Designing a minibinder against a DUF4325 domain-containing protein

The target is a DUF4325 domain-containing protein from Halodesulfovibrio.

Target sequence: MPCNFFLPVNNKEGTILPMEHILIKVYGSISNASPELYAAALEMVQEQNEDAVELDGTFFTISFEGIYFMMNEFIAAIKPHLTNDCTGRIDYIDVDEWSLTRFWIEGGLITQNTADLNHVMDHSGH

Starting binder sequence: SPKTYVMALKRFGNEELIDLVKELYDLVASGSDDYERMAEIIDRIFDIVDEMGDRELRRMIESFLEYLNRLAEKIAQ

Predicted structure:
Amino acid sequence: MPCNFFLPVNNKEGTILPMEHILIKVYGSISNASPELYAAALEMVQEQNEDAVELDGTFFTISFEGIYFMMNEFIAAIKPHLTNDCTGRIDYIDVDEWSLTRFWIEGGLITQNTADLNHVMDHSGH
Amino acid sequence: SPKTYVMALKRFGNEELIDLVKELYDLVASGSDDYERMAEIIDRIFDIVDEMGDRELRRMIESFLEYLNRLAEKIAQ
Repeated sequence: MPCNFFLPVNNKEGTILPMEHILIKVYGSISNASPELYAAALEMVQEQNEDAVELDGTFFTISFEGIYFMMNEFIAAIKPHLTNDCTGRIDYIDVDEWSLTRFWIEGGLITQNTADLNHVMDHSGH
Repeated sequence: SPKTYVMALKRFGNEELIDLVKELYDLVASGSDDYERMAEIIDRIFDIVDEMGDRELRRMIESFLEYLNRLAEKIAQ
């Protein structure tokens, strides 16, 4: 069955061009992760990239690149499955805004900090 | 399944957009040949996205359309 479905960006006449934008990168790992944590993470990413998350024994990893990542929803999905033994870090990189948000995982808690170059540019322009 | 996209879309508070996303998914997932309706839906979706002017929403919609393209390819196999 043929598919005539196109993204609305610049589909040239007679040719379908793939959209090749990587605006968001997410990389990280969690030690002492559970199968339940992995299942929750996989459910959040599988529609975009089912290979973005892996569990090797108890070592969970995430490696995603694309135009969008549901970071708030992803964090909310894994948080109930963190135990006191879970440790790790997940970096969220917005290459368009030139920002890095780092999520630290320890003791069943997630904390974060952001390096945000847009604050400098926005304030300097206004 | 469009469940994660529908969940994420709720925070933008536009029920027409959610309904359009669900209809488009149903057409693609069923292998429908109503390509004119699919195009109408996509046009309306981007009219809404342009009116709201939210960069995250646009990225989310583009990601959803990429998902639908992959789904359509699997159905064609």

All structures, and the effect of every substitution, come from computational prediction rather than measurement.

1. What does A8V, in the binder's first helix, do to the starting design? Result: It is predicted to stabilize the complex. Ala8 rests against target Met70, while Val8 reaches both Met70 and Glu73, so the branched side chain probably fills this space better. Although binder Arg11 loses its hydrogen bond to target Tyr68, the design becomes the running best.

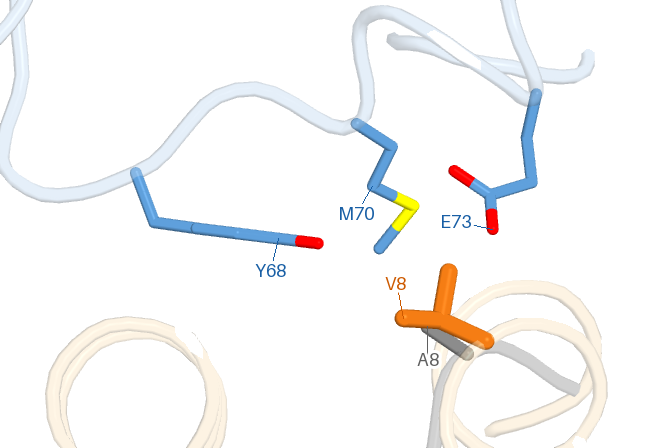
A8V beside target Tyr68, Met70 and Glu73, with the old side chain in gray, the new one in orange and target residues in blue. Only one of the repeated predictions is pictured each time, with dashes for its possible hydrogen bonds; the description keeps to bonds found in a majority of the models.

2. How do M60L and E62Y, both in helix 4, fare together? Result: The calculation favors the pair, and both are carried forward. Leu60 lies against target Tyr68 as methionine did, and Tyr62 keeps the glutamate's contact with target Ile67 while adding Val9. An aromatic ring may suit these nonpolar neighbors better than a carboxylate, though either substitution could account for the gain.

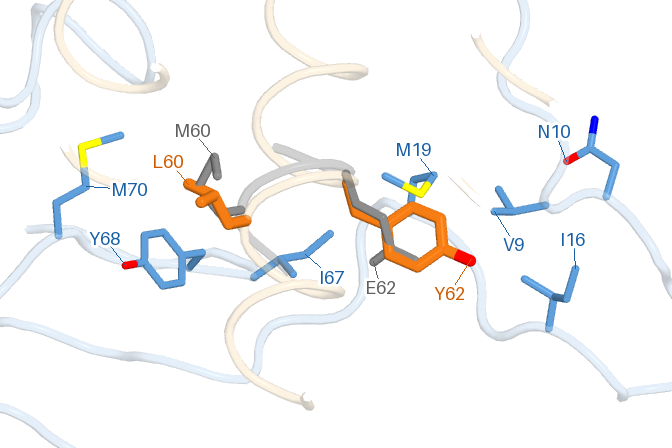
E62Y and M60L, with target residues including Val9, Ile67 and Tyr68.

3. What follows from making T4G and M7L in helix 1? Result: The design is predicted to bind better and becomes the running best. Gly4 gives up threonine's packing against target Met44, Glu47 and Met70, but hydrogen-bonds to Glu47 through its backbone. Leu7 preserves methionine's contacts with target Met44 and Glu73, and binder Tyr5 settles against target Glu47. These contacts do not clearly explain the gain.

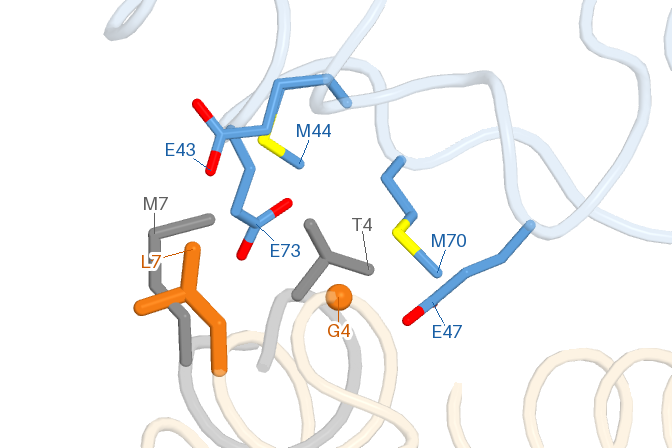
T4G and M7L near target Met44, Glu47, Met70 and Glu73.

4. How does the calculation treat L65I and A72V in helix 4? Result: Predicted binding is essentially unchanged, and neither is kept. Leu65 only grazes target Phe6 and Leu7, whereas Ile65 meets target Val9. Val72 brushes target Phe5 and Phe6, where alanine had no lasting partner. Such small exchanges of nonpolar contact seem to matter little.

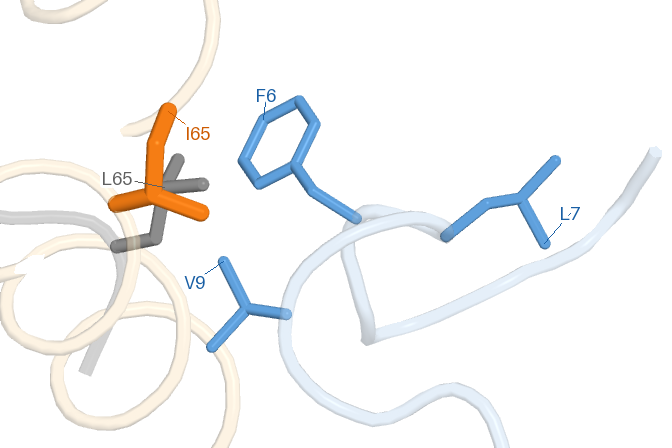
L65I beside target Phe6, Leu7 and Val9.

5. What happens when Y5F removes a hydroxyl from helix 1? Result: The substitution is disfavored by the calculation, so Tyr5 stays. Phenylalanine still covers target Glu47 and Met70 and adds a backbone hydrogen bond to Glu47, but binder Leu7 loses touch with target Met44. A small shift in how the helix sits may be responsible.

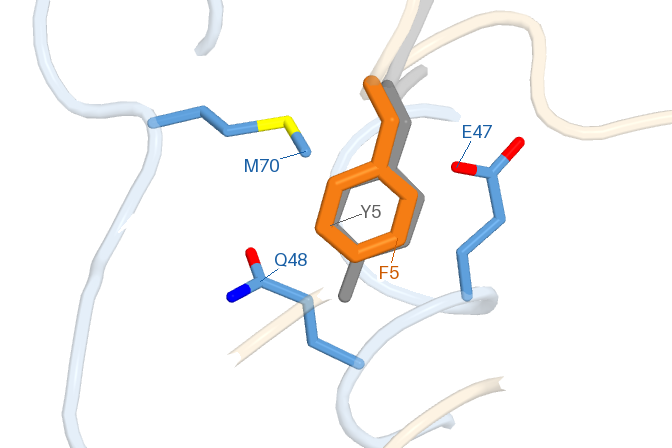
Y5F with target Glu47, Gln48 and Met70.

6. What is the effect of R11H, further along helix 1? Result: It is predicted to destabilize the complex greatly and is dropped. Arg11 in the running best forms a salt bridge with target Glu73 and a hydrogen bond with target Tyr68. Histidine, shorter and mostly neutral, manages only a hydrogen bond to Glu73. Binder Glu56 also loses target Tyr68, suggesting that the arginine supports a network spanning two binder helices.

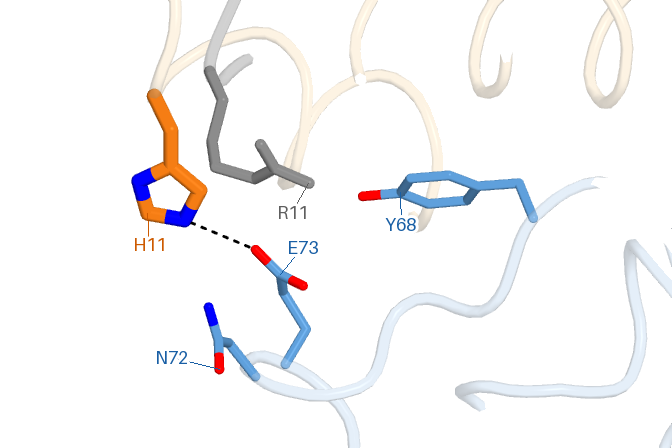
R11H near target Tyr68, Asn72 and Glu73.

7. How does D43S, in helix 3, compare with the running best? Result: This design is predicted to bind worse and is set aside. Neither aspartate nor serine makes a consistent contact with the target, so the contacts leave the loss unexplained.

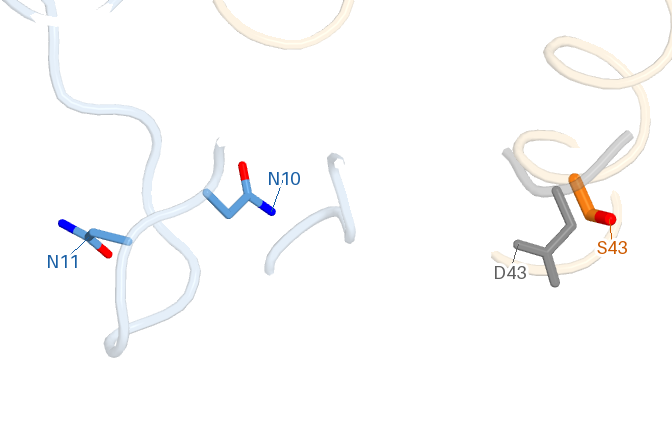
D43S with target Asn10 and Asn11.

8. What if Y5F is combined with G4N in helix 1? Result: The calculation shows no clear preference, and the running best stands. Asn4 keeps glycine's backbone bond to target Glu47, adds a hydrogen bond to the backbone of target Glu43, and fits against target Met44, Glu47 and Met70. Phe5 extends its ring contacts to target Gln48. Since Y5F alone is disfavored, asparagine may be offsetting its cost.

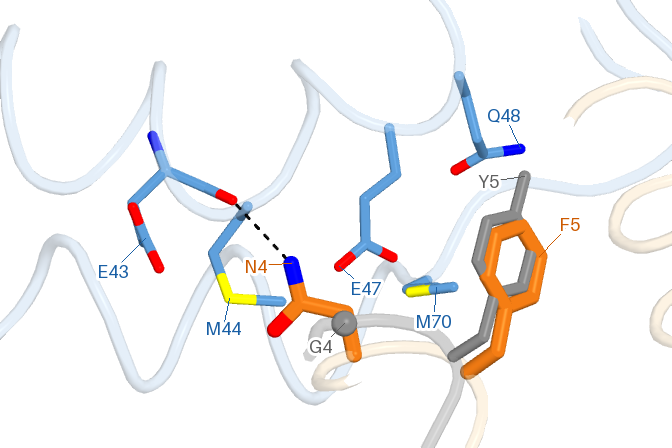
G4N and Y5F among target Glu43, Met44, Glu47, Gln48 and Met70.

9. What comes of L60Y in helix 4? Result: The calculation strongly disfavors it, and Leu60 remains. Both side chains contact target Tyr68, but with tyrosine, binder Leu7 parts from target Met44 and new contacts appear elsewhere. Because methionine and leucine are both accommodated here, the rigid ring may be too bulky to let the binder sit as before.

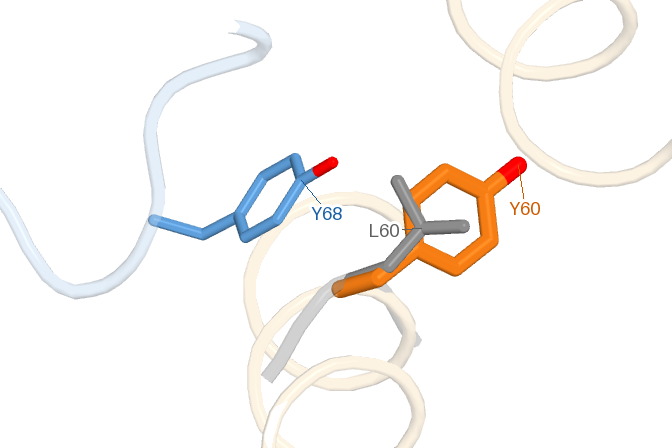
L60Y beside target Tyr68.

10. How does helix 4 respond to R55Y, E56F and Y67L? Result: The design is predicted to bind much worse, and none of the three is retained. Tyr55 trades salt bridges with target Asp96 and Glu97 for a hydrogen bond to Asp96. Phe56 leans on target Glu97, abandoning the glutamate's hydrogen bond and packing with target Tyr68. Leu67 touches target Glu47 as tyrosine did. The lost polar interactions are a plausible cause, but no single substitution can be blamed.

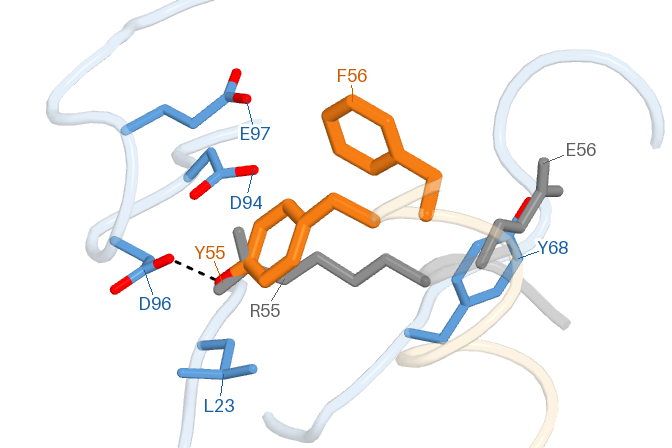
R55Y and E56F with target Leu23, Tyr68, Asp94, Asp96 and Glu97.

11. What do R59I and S63E, also in helix 4, do? Result: They are predicted to destabilize the complex severely and are discarded. In the running best, Arg59 lies across target Ile67 and Tyr68 and pairs with target Asp94 and Asp96, while Ser63 hydrogen-bonds to target Gln48. The variant cannot be placed reliably, so its contacts are unknown. Removing a positive charge and adding a negative one probably suits this acidic surface poorly.

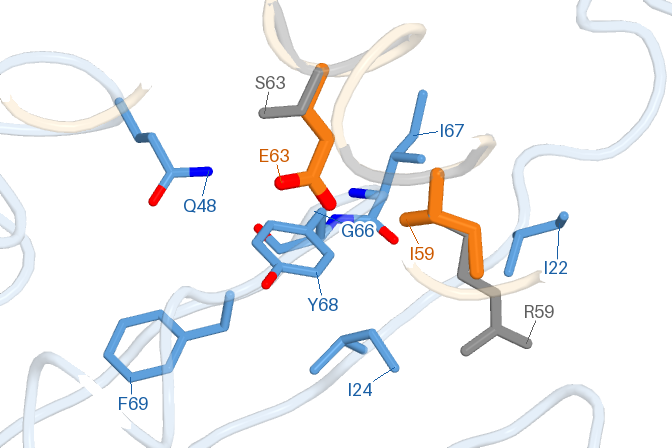
R59I and S63E laid onto the earlier design's pose, near target Gln48, Ile67 and Tyr68.

12. What is the outcome of F46V in helix 3 with E56D in helix 4? Result: The pair is heavily disfavored by the calculation and is not adopted. Val46 meets target Pro8, whereas Phe46 has no regular partner in the running best. Asp56 keeps the charge of glutamate but loses its hydrogen bond to target Tyr68 and hardly reaches that ring. The shorter reach may be the problem, although F46V could contribute.

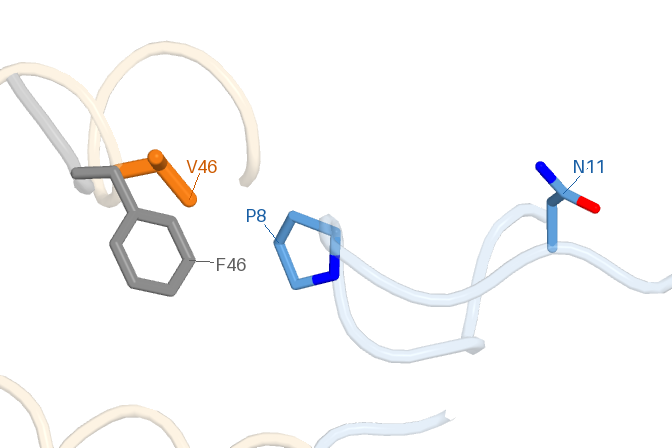
F46V near target Pro8 and Asn11.

13. How does R59F in helix 4 fare on its own? Result: Predicted binding worsens, so Arg59 stays. Phe59 sits against target Leu23 and Ile67, but lacks arginine's contact with target Tyr68 and its salt bridges to Asp94 and Asp96. Nonpolar packing apparently does not make up for the charge pairing.

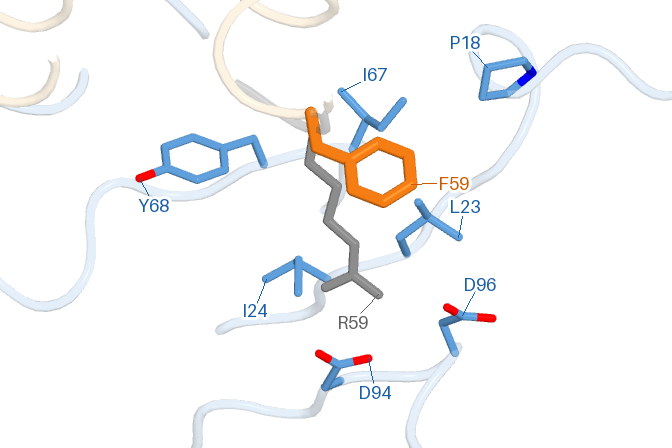
R59F among target Leu23, Ile67, Tyr68, Asp94 and Asp96.

14. What does Y62S change in helix 4? Result: It is predicted to destabilize the complex, and Tyr62 is retained. Serine still touches target Ile67, but presumably covers less of that nonpolar side chain than a ring does. Binder Arg70 also loses its hydrogen bond to the backbone of target Gln48.

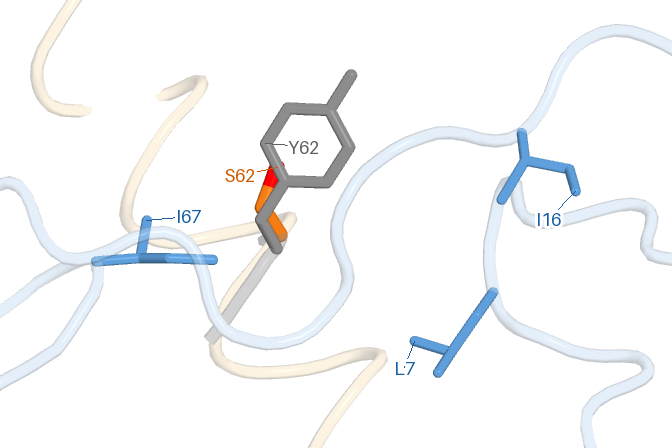
Y62S with target Leu7, Ile16 and Ile67.

15. What happens with V8A in helix 1 and N69Q in helix 4? Result: The design is predicted to bind worse, leaving the running best in place. Ala8 keeps target Met70 but no longer reaches Glu73. Gln69 only skims target Asn4, Phe5 and Phe6, where asparagine rested on Phe6, and binder Glu56 loses its hold on target Tyr68. Design 1 makes the return to alanine a likely contributor.

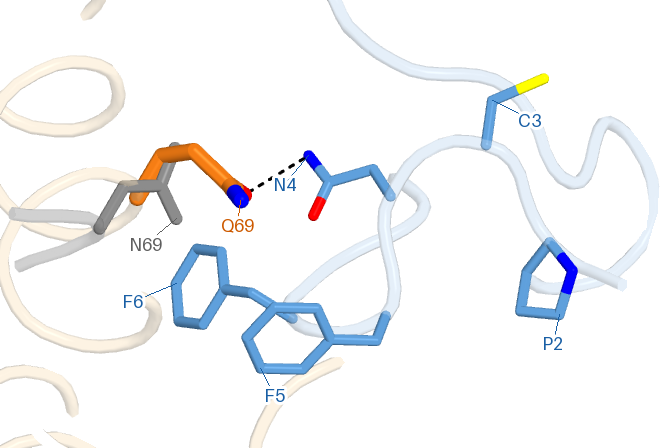
N69Q near target Asn4, Phe5 and Phe6.

16. How does the calculation judge D43E in helix 3? Result: It comes out about level with the running best and is not carried forward. Unlike aspartate, the longer glutamate reaches target Lys12 and forms a salt bridge. The costs of shedding water and ordering two flexible side chains may cancel the benefit.

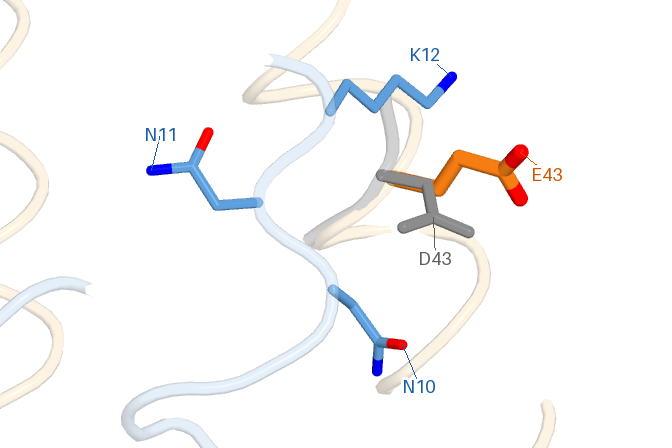
D43E with target Asn10, Asn11 and Lys12.

17. What does R11S do in helix 1? Result: Predicted binding is far worse, and Arg11 remains. Serine makes no sustained target contact, forfeiting the salt bridge to target Glu73 and the hydrogen bond to target Tyr68. Binder Glu56 again loses Tyr68 and now lies near the like charge of target Asp94. Together with R11H, this suggests a need for arginine's length and charge.

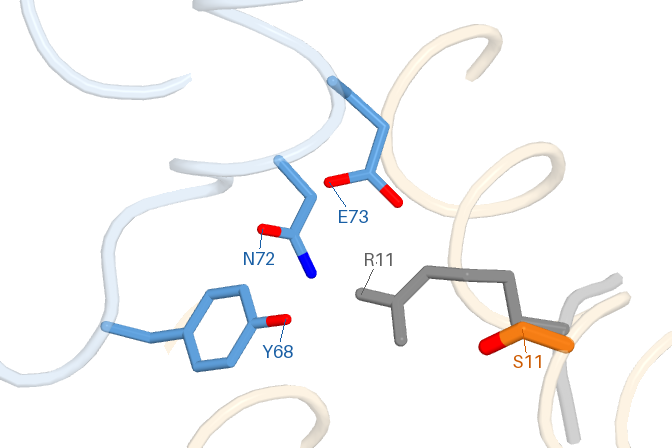
R11S near target Tyr68, Asn72 and Glu73.

18. How does a design with I42A in helix 3, plus R59W and L60F in helix 4, compare? Result: It is strongly disfavored by the calculation and is dropped. Ile42 lightly touches target Phe6 and Pro8, and alanine only Phe6. Trp59 spreads over target His21, Leu23 and Ile67 without arginine's salt bridges, while Phe60 stays against target Tyr68. The loss agrees with R59F and L60Y, though the individual effects cannot be separated.

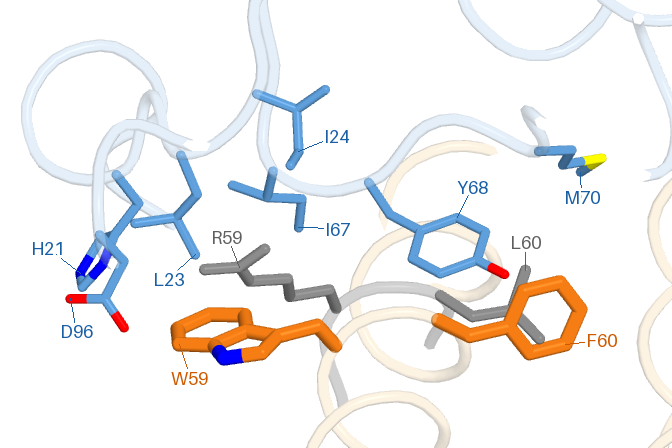
R59W and L60F among target His21, Leu23, Ile67, Tyr68 and Asp96.

19. What follows from K22E in helix 2, D54P in a loop and N69Q in helix 4? Result: The combination is predicted to stabilize the complex and becomes the running best. Gln69 exchanges asparagine's contact with target Phe6 for a hydrogen bond to the backbone of target Phe5 and packing against target Met19. Binder Arg11 loses its bond to target Tyr68. Positions 22 and 54 have no persistent target contact before or after, but might act through overall charge or loop stiffness. N69Q also appears in the disfavored design 15, and cannot be credited alone.

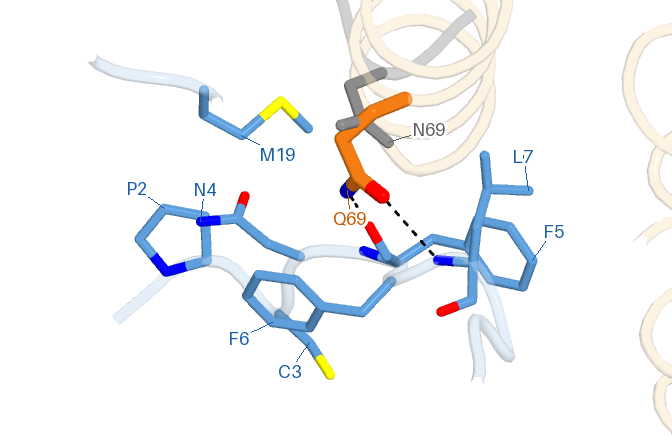
N69Q with target residues including Phe5, Phe6 and Met19.

Design 19 is the overall best and is predicted to bind far better than the starting design. It carries T4G, M7L, A8V, K22E, D54P, M60L, E62Y and N69Q.

Final binder sequence: SPKGYVLVLKRFGNEELIDLVEELYDLVASGSDDYERMAEIIDRIFDIVDEMGPRELRRLIYSFLEYLQRLAEKIAQ

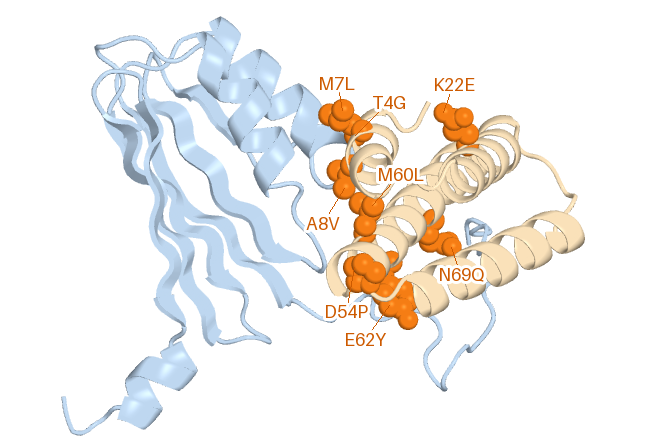
The whole final complex, with the target in pale blue, the binder in pale orange and side chains that differ from the start as orange spheres.

Against this target, the predictions favor an interface carried by binder helices 1 and 4, with long, positive side chains facing the target's acids. The clearest cases are binder Arg11 opposite target Glu73 and binder Arg59 opposite target Asp94 and Asp96. Binder Arg55, Glu56 and Ser63 also appear useful, pairing respectively with the target's Asp96 and Glu97, its Tyr68 and its Gln48, although that evidence comes only from combined substitutions.

Around these polar contacts, the calculation favors designs with moderately sized aliphatic side chains: binder Val8 against target Met70 and Glu73, binder Leu7 against target Met44, and binder Leu60 against target Tyr68. It prefers tyrosine to phenylalanine at binder position 5 and to serine at 62, while position 4 seems more permissive.

The predictions argue against shorter, neutral residues at binder position 11, aromatic rings at 59 or 60, and serine at 43. They also give no assurance that an added contact helps, since a new salt bridge to target Lys12 leaves predicted binding about the same.